Mutating a nanobody against an SRPBCC family protein

The surface this nanobody covers is a largely greasy stretch of helix, together with neighbouring loops and a short piece of strand, on an SRPBCC family protein from Bacteroidota. Every structure and binding outcome here comes from computed models of the complex, and none is measured.

Target sequence: MNAPIDVVFAIVTNNQDWHYRSSLDDLEIIRTQGDIEEWEETANGVTIRFKTLEKIPHSFYSFKMDSKMFTGEWQATFEPEEGGKTLFTATEKIEYKNLIYRLVGYAFMDLNKFMTIYQEELTARIELEKTKAK

Starting nanobody: QVQLVETGGGLVQAGGSLRLSCAASGNISSIRSMGWFRQAPGKQRELVAAILEGGLKVYADSVKGRFTISRDNTKGSVYLQMNSLKPEDTAVYYCAASLYDEESHINTYWGRGTQVTVSS

Backbone model:
Amino acid sequence: MNAPIDVVFAIVTNNQDWHYRSSLDDLEIIRTQGDIEEWEETANGVTIRFKTLEKIPHSFYSFKMDSKMFTGEWQATFEPEEGGKTLFTATEKIEYKNLIYRLVGYAFMDLNKFMTIYQEELTARIELEKTKAK
Amino acid sequence: QVQLVETGGGLVQAGGSLRLSCAASGNISSIRSMGWFRQAPGKQRELVAAILEGGLKVYADSVKGRFTISRDNTKGSVYLQMNSLKPEDTAVYYCAASLYDEESHINTYWGRGTQVTVSS
């Protein structure tokens, strides 16, 4: 990411600033206690519940996902790079709750596409933040 | 692009039956899978039944033996016969259709939904 680590981390972890994500129809923060948030994202008619697992400022961020069909875990690391850039590395693990849900998930859902769009839009959001600082 | 329109919802007493229909229009020849999902107030949208690519029919455990899915490939229509309805079947029922785009990504289209209400 072409921005300092504090800028990248702030944008990634700010659940109130979600409208840049075109795949989402809604994001609702359910509960906040310190660094732990619980929220719901709704996209294309499907709602997924999220909860922060760990938030280490400017270093690490993780959360879990839960829906009727699957559970999952997402995590990201943030490392400084030359030229005031940030190495942002995100991984996601999905476990479908049974074979039927796996088959239906593969037929009706594209979680890889969702992640790809997220990364593209995050990159664009970070570039927009840099123009605001001018 | 595919548009989906559900019909057949309504109010019915427990033990009764309803038949839902979903009419597809647009690029119906590209549809790979079709199905029915439902959402009750305050709950997540859940699978009811689907006909997957290749013709495999799948059902949620809660509806097995009571609901039957069928499809008319020539019309791009899917149907859900709902028998022995229970109050817990009360929900908005959505038709879904999926197709692959040129990049092999899945695009899923939903209807507006039809309300099914089962009174005790």

Residues are numbered sequentially along each chain, without an antibody numbering scheme. At the outset, the binder's S33, F37, A50, A96, S98 and I106 surround target F108. Binder framework residues 44 to 46 reach target G45, T47 and K68, while CDR3 meets target D110 and K113. Each round mutates the parent sequence, meaning the best design so far, and is judged against it.

1. Claim: the E103R variant and the parent sequence are predicted to bind the target about equally. True or false? Prediction: false; the variant binds better. The mutation reverses a charge in CDR3, yet neither side chain keeps a lasting hold on the target in these models, so the contacts do not explain the gain. E103R is carried forward.

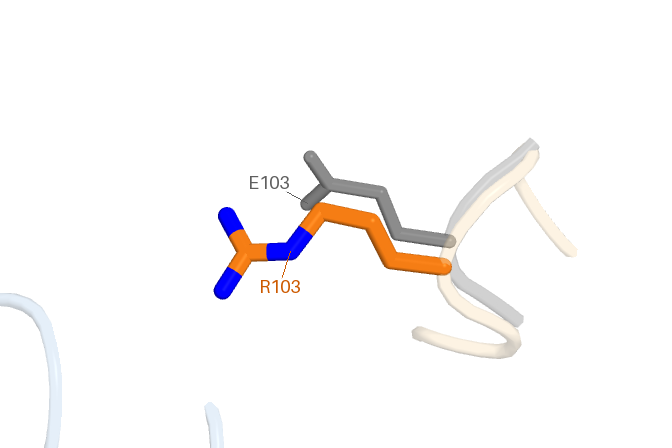
E103R, with no target residue near enough to draw; close-ups show the old side chain in gray, the new in orange and target residues in blue. Only one of the repeated predictions is pictured each time, with dashes for its possible hydrogen bonds; a bond that most other predictions lack is treated as absent in the text.

2. Does S33E+L56F gain or lose modelled affinity relative to the parent sequence? Prediction: it loses a great deal. In the parent, CDR1's S33 rests against target F108 and CDR2's L56 grazes target L103. The variant finds no reliable placement. A charge beside the greasy F108 ring may be costly, though the bulkier F56 could also be responsible.

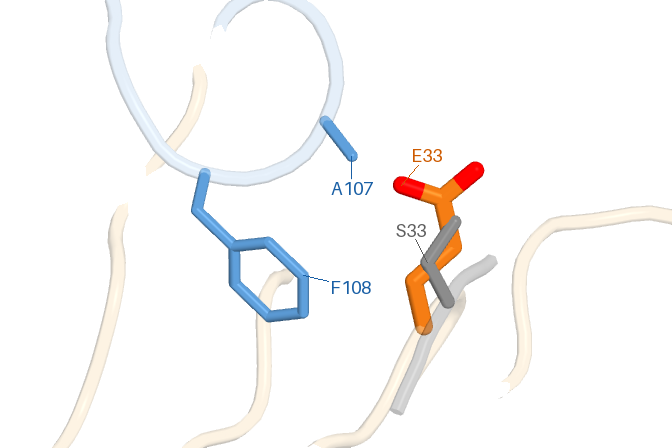
S33E beside target A107 and F108.

3. Is S33N+I106L expected to harm or help the complex? Prediction: helpful. N33 keeps the contact with target F108, and its longer amide side chain also touches A107 and hydrogen-bonds to that residue's backbone. In CDR3, L106 retains isoleucine's contacts with target A107, F108 and D110, adding a backbone hydrogen bond to K113. Elsewhere, binder R45 gains hydrogen bonds while Q44 and W110 each give one up. Neither mutation can take sole credit, and both join the parent sequence.

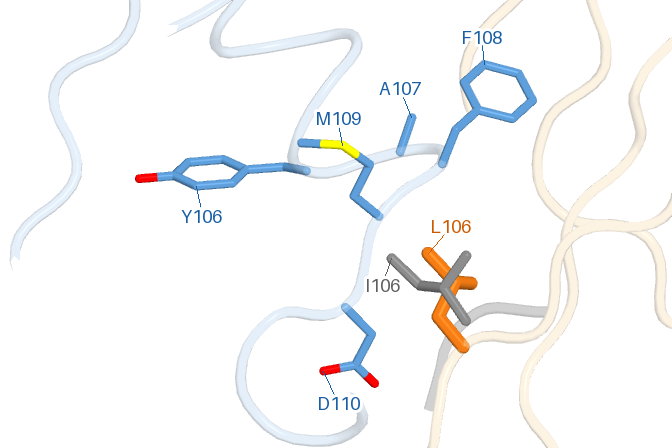
I106L beside target A107, F108 and D110.

4. Would Y59S+L106F be expected to bind better or worse than the parent sequence? Prediction: far worse. Position 59 in CDR2 only brushes target I100 either way. F106, however, loses leucine's contact with target F108 and its backbone bonds to D110 and K113. Binder H105 also leaves target T116, and a salt bridge that the parent now shows between binder R103 and target E120 disappears. The rigid ring plausibly displaces CDR3, although Y59S may contribute.

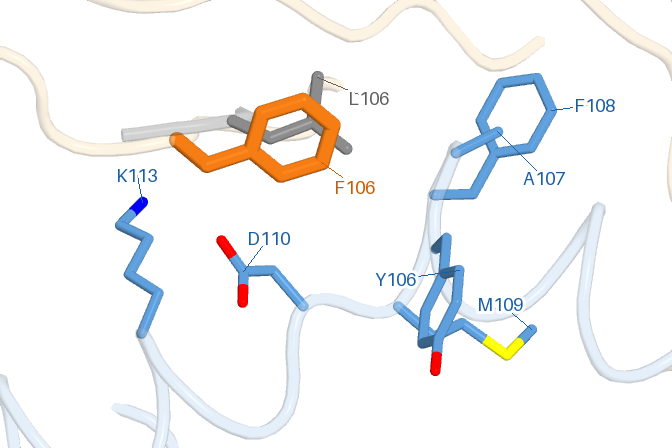
L106F beside target A107, F108, D110 and K113.

5. Claim: H105W leaves predicted binding about where it is. True or false? Prediction: false; the variant binds far worse. In CDR3, H105 lies against the helix at target K113 and T116. With tryptophan there, the complex cannot be modelled convincingly, suggesting that its fused rings are too large for this spot.

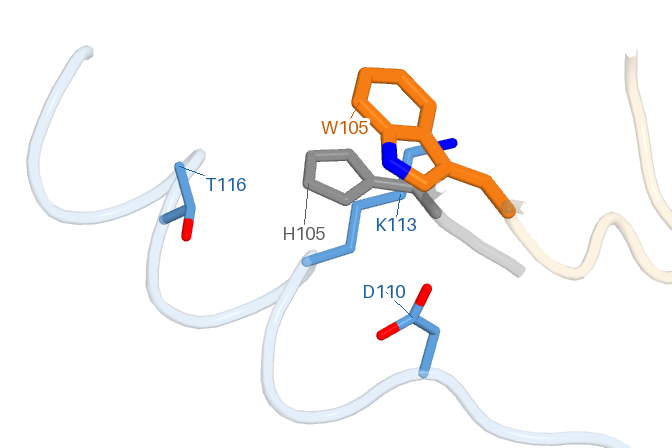
H105W beside target D110, K113 and T116.

6. Does A96Q+S98T raise or lower computed affinity? Prediction: it lowers it sharply. Both original CDR3 residues touch target F108, and S98 hydrogen-bonds to the backbone of target A107. No dependable binding arrangement emerges for the variant. Threonine keeps a hydroxyl, but both replacements add bulk, which probably crowds the space for F108.

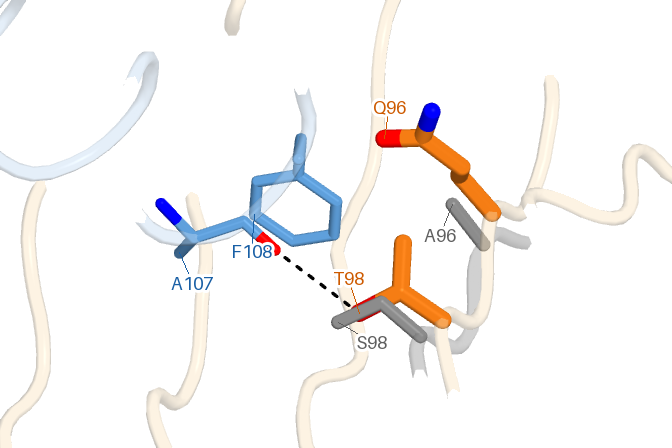
A96Q+S98T beside target A107 and F108.

7. Is L52S+H105F harmful or helpful to the modelled complex? Prediction: helpful. S52 in CDR2 gives up leucine's contact with target L103. F105 keeps histidine's contacts with target K113 and T116 and extends to I117, while binder L106 loses touch with target A107 and its bond to K113. A nonpolar ring plausibly suits the hydrocarbon parts of this helix, but the two mutations are not tested apart. Both enter the parent sequence.

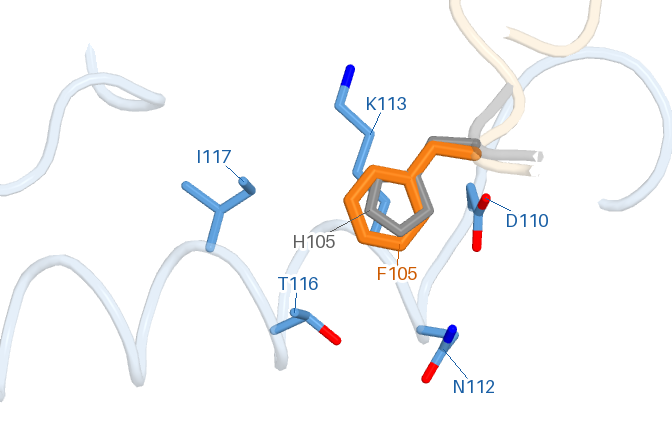
H105F beside target K113, T116 and I117.

8. Would M34L+G35F bind better or worse than the parent sequence in the models? Prediction: far worse. The parent's M34 and G35, both in CDR1, lie just at the edge of contact with target F108. The variant has no trustworthy docked position. A ring in place of glycine may fill room that F108 needs, or the pair may disturb the nanobody's own packing.

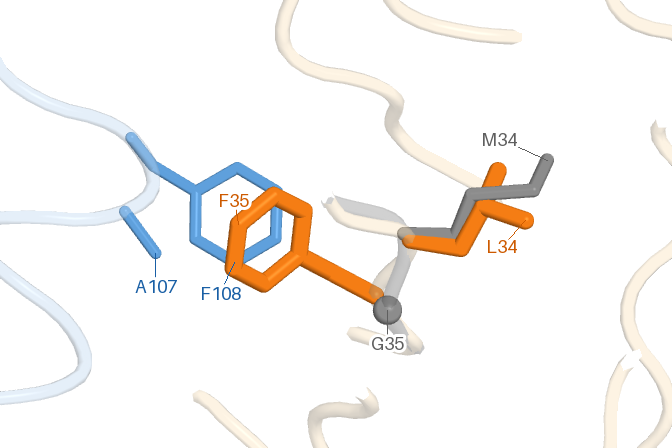
M34L+G35F beside target A107 and F108, with the variant laid onto the earlier design's pose.

9. Claim: F105K+L106I and the parent sequence have similar predicted affinity. True or false? Prediction: false; the variant binds far worse. The parent's F105 covers target K113, T116 and I117, and L106 meets target F108 and D110. The variant's placement is too uncertain to read contacts from. Lysine removes a ring and may bring like charge near K113, while isoleucine branches closer to the backbone; either could matter.

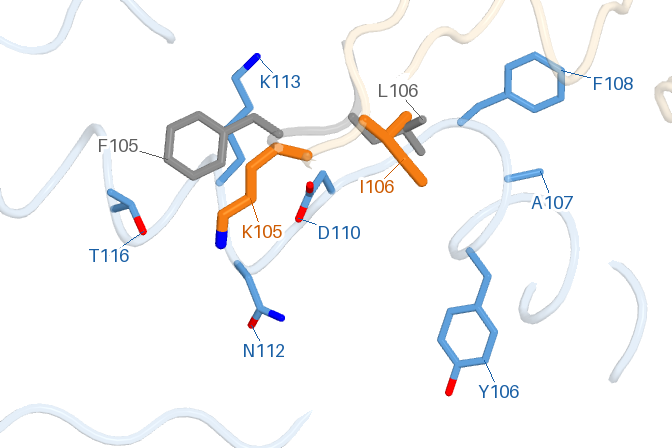
F105K+L106I beside target F108, D110, K113 and T116.

10. Does S104R+T108G gain or lose predicted affinity? Prediction: it loses heavily. CDR3 position 104 only skims target D110, and arginine forms no salt bridge there. Binder T108 hydrogen-bonds to the backbone of target F108, which glycine, lacking a hydroxyl, no longer does. Binder Q44 and R45 also lose their bonds to target T47 and N44. The missing hydroxyl is a likely contributor, though it is not isolated.

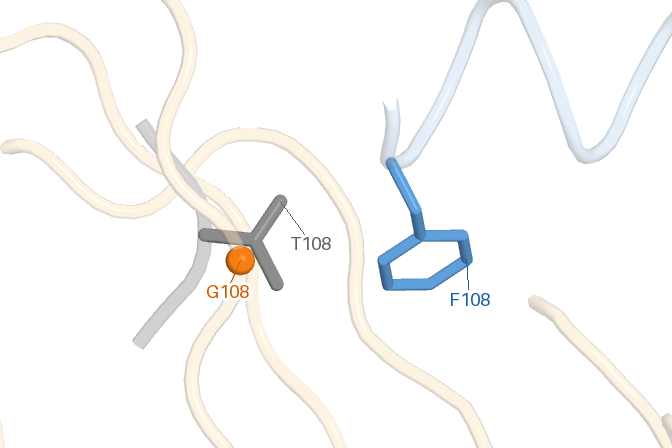
T108G beside target F108.

11. Is N33S+L106I expected to be harmful or helpful? Prediction: very harmful. This undoes round 3. S33 still touches target F108 but loses hold of A107, whose backbone binder R32 picks up instead. I106 stays with target D110 but leaves F108, and the framework bonds to target T47 and N44 vanish. The result supports N33 and L106 as a pair without separating their effects.

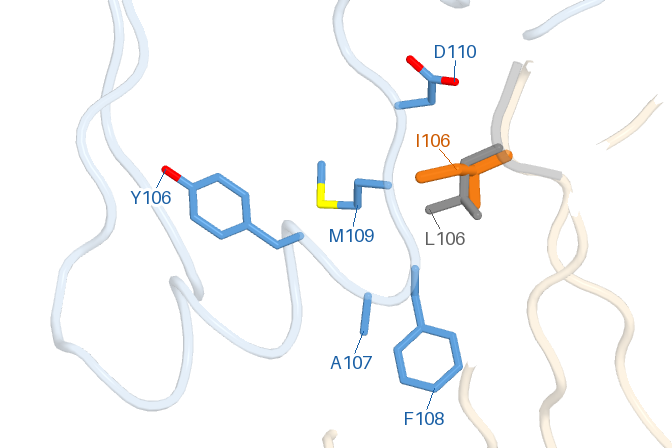
L106I beside target A107, F108 and D110.

12. Would R103W+T108F be predicted to bind better or worse than the parent sequence? Prediction: far worse. The modelling yields no credible complex. Tryptophan cannot make binder R103's salt bridge with target E120, nor phenylalanine binder T108's hydrogen bond to the target backbone. Extra aromatic surface seems a poor trade for these polar links.

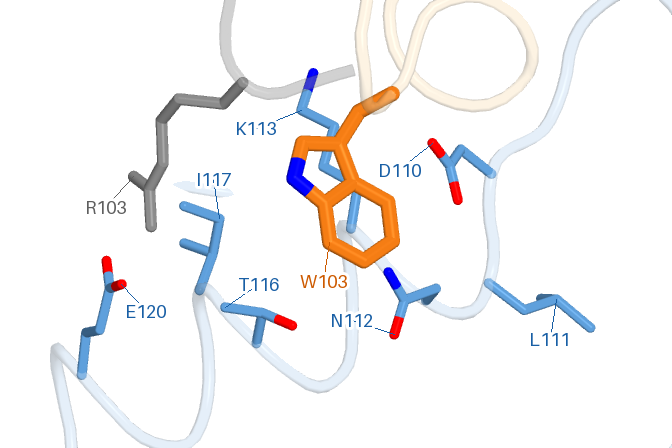
R103W beside target T116, I117 and E120, with the variant laid onto the earlier design's pose.

13. Claim: R103E+L106I matches the parent sequence in computed binding. True or false? Prediction: false; it binds far worse. How the variant would sit remains unresolved. Glutamate could repel target E120, which arginine attracts, and isoleucine again replaces the leucine next to target F108 and D110. The starting design docks with both E103 and I106, so their effect appears to depend on the rest of the sequence.

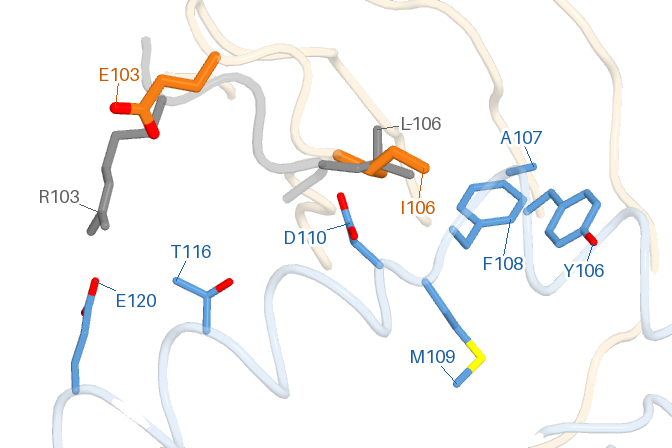
R103E+L106I beside target F108, D110 and E120.

14. Does S98W+R103Y gain or lose affinity in the models? Prediction: it loses a lot. No well-defined complex is found. Tryptophan removes the small hydroxyl that bonds to target A107 and probably overfills the space beside F108, while tyrosine lacks the charge to pair with target E120. Their shares of the loss are unknown.

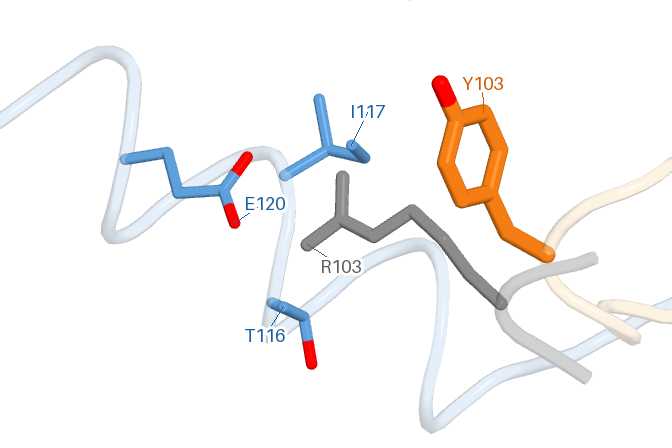
R103Y beside target T116, I117 and E120, with the variant laid onto the earlier design's pose.

15. Is N107E harmful or helpful to the predicted complex? Prediction: harmful. In CDR3, N107 hydrogen-bonds to target K113, and E107 instead lies against that lysine and forms a salt bridge. The contacts alone do not account for the decline. One possibility is that the ion pair fails to repay the cost of stripping water from the new charge.

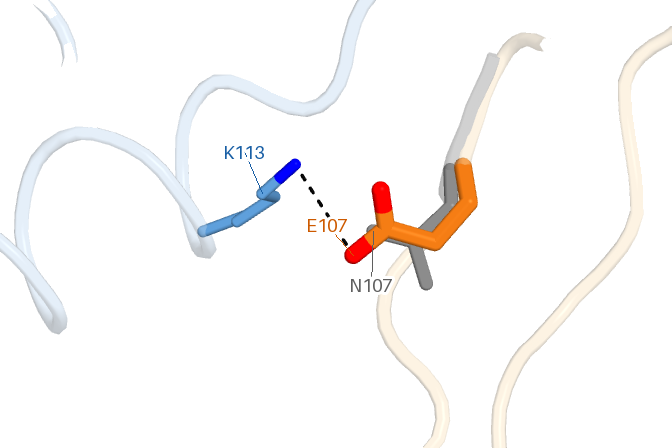
N107E beside target K113.

16. Would T108L bind better or worse than the parent sequence, as modelled? Prediction: far worse. Leucine cannot supply threonine's hydrogen bond to the backbone of target F108, and the variant has no secure placement. This single mutation shows that the position matters by itself. Glycine, phenylalanine and leucine differ widely in size but all lack a hydroxyl, pointing to that group as the likely requirement.

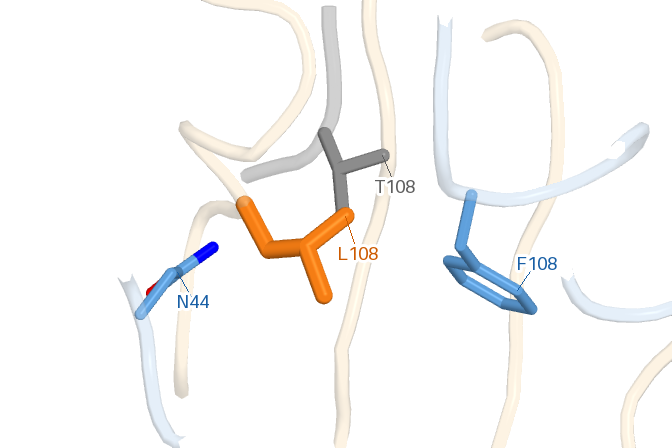
T108L beside target N44 and F108.

17. Claim: G35A+S98P is predicted to bind about as well as the parent sequence. True or false? Prediction: false; it binds far worse. A35 now presses against target F108, and P98 touches both A107 and F108, but serine's hydrogen bond to the A107 backbone is gone. Binder N33 loses its bond there too, and binder F37 leaves target V104, although binder V58 reaches target I100. The added nonpolar contact apparently cannot make up for these losses.

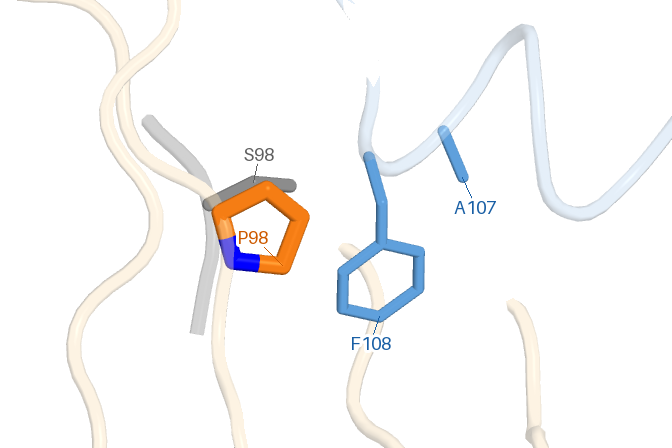
S98P beside target A107 and F108.

18. Does S104G+F105Y gain or lose predicted affinity? Prediction: it loses affinity. G104, like serine, stays on the fringe of target D110. Y105 keeps contact with target K113 and T116 and hydrogen-bonds to T116, but no longer reaches I117. Binder W110 gains a bond to target N44, while binder R45 loses its bonds to target N44 and G45. Tyrosine's hydroxyl may pull the ring off its nonpolar seat, or glycine may loosen the loop.

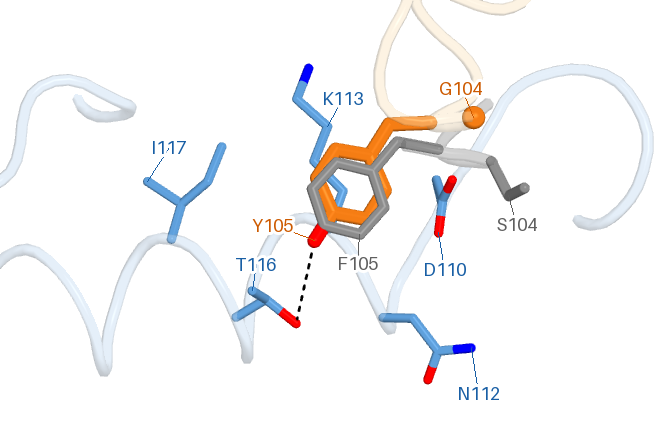
S104G+F105Y beside target D110, K113, T116 and I117.

The best design overall is the one from round 7, carrying S33N+L52S+E103R+H105F+I106L. It is predicted to bind far better than the starting nanobody, though its modelled interface is only moderately confident.

Final nanobody: QVQLVETGGGLVQAGGSLRLSCAASGNISSIRNMGWFRQAPGKQRELVAAISEGGLKVYADSVKGRFTISRDNTKGSVYLQMNSLKPEDTAVYYCAASLYDERSFLNTYWGRGTQVTVSS

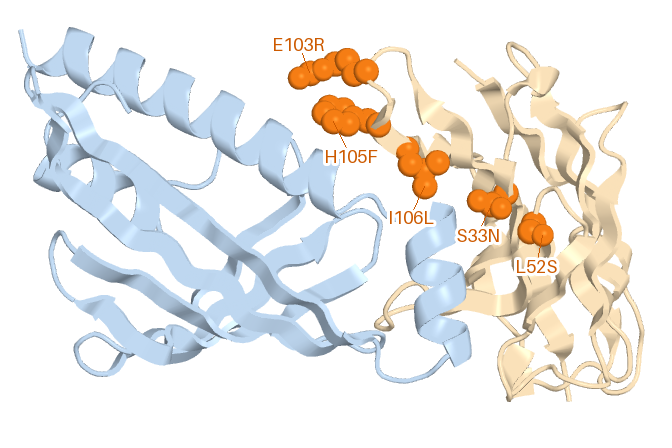
The whole final complex, with the target in pale blue, the binder in pale orange and side chains that differ from the start as orange spheres.

The predictions favor a snug enclosure for target F108, built from the binder's N33, F37, A50, A96, S98, and L106, with small residues kept at 35, 96 and 98. They also favor small polar side chains that hydrogen-bond to the target backbone here: binder N33 and S98 to A107, and binder T108 to F108.

Along the next target helix, the models prefer phenylalanine at binder 105 against K113, T116 and I117, neutral asparagine at 107 for K113, and arginine at 103 for E120. In the framework, binder Q44, R45 and E46 hold target T47, N44, G45 and K68 through polar links, while binder F37 and L47 cover target V104.

The predictions argue against adding bulk around target F108, placing tryptophan at binder 105, removing the hydroxyl at binder 108 or the positive charge at 103, and assuming that a new salt bridge must help. Because most mutations come in pairs, the firmest single-residue evidence is for R103 over glutamate, N107 over glutamate, T108 over leucine and against W105.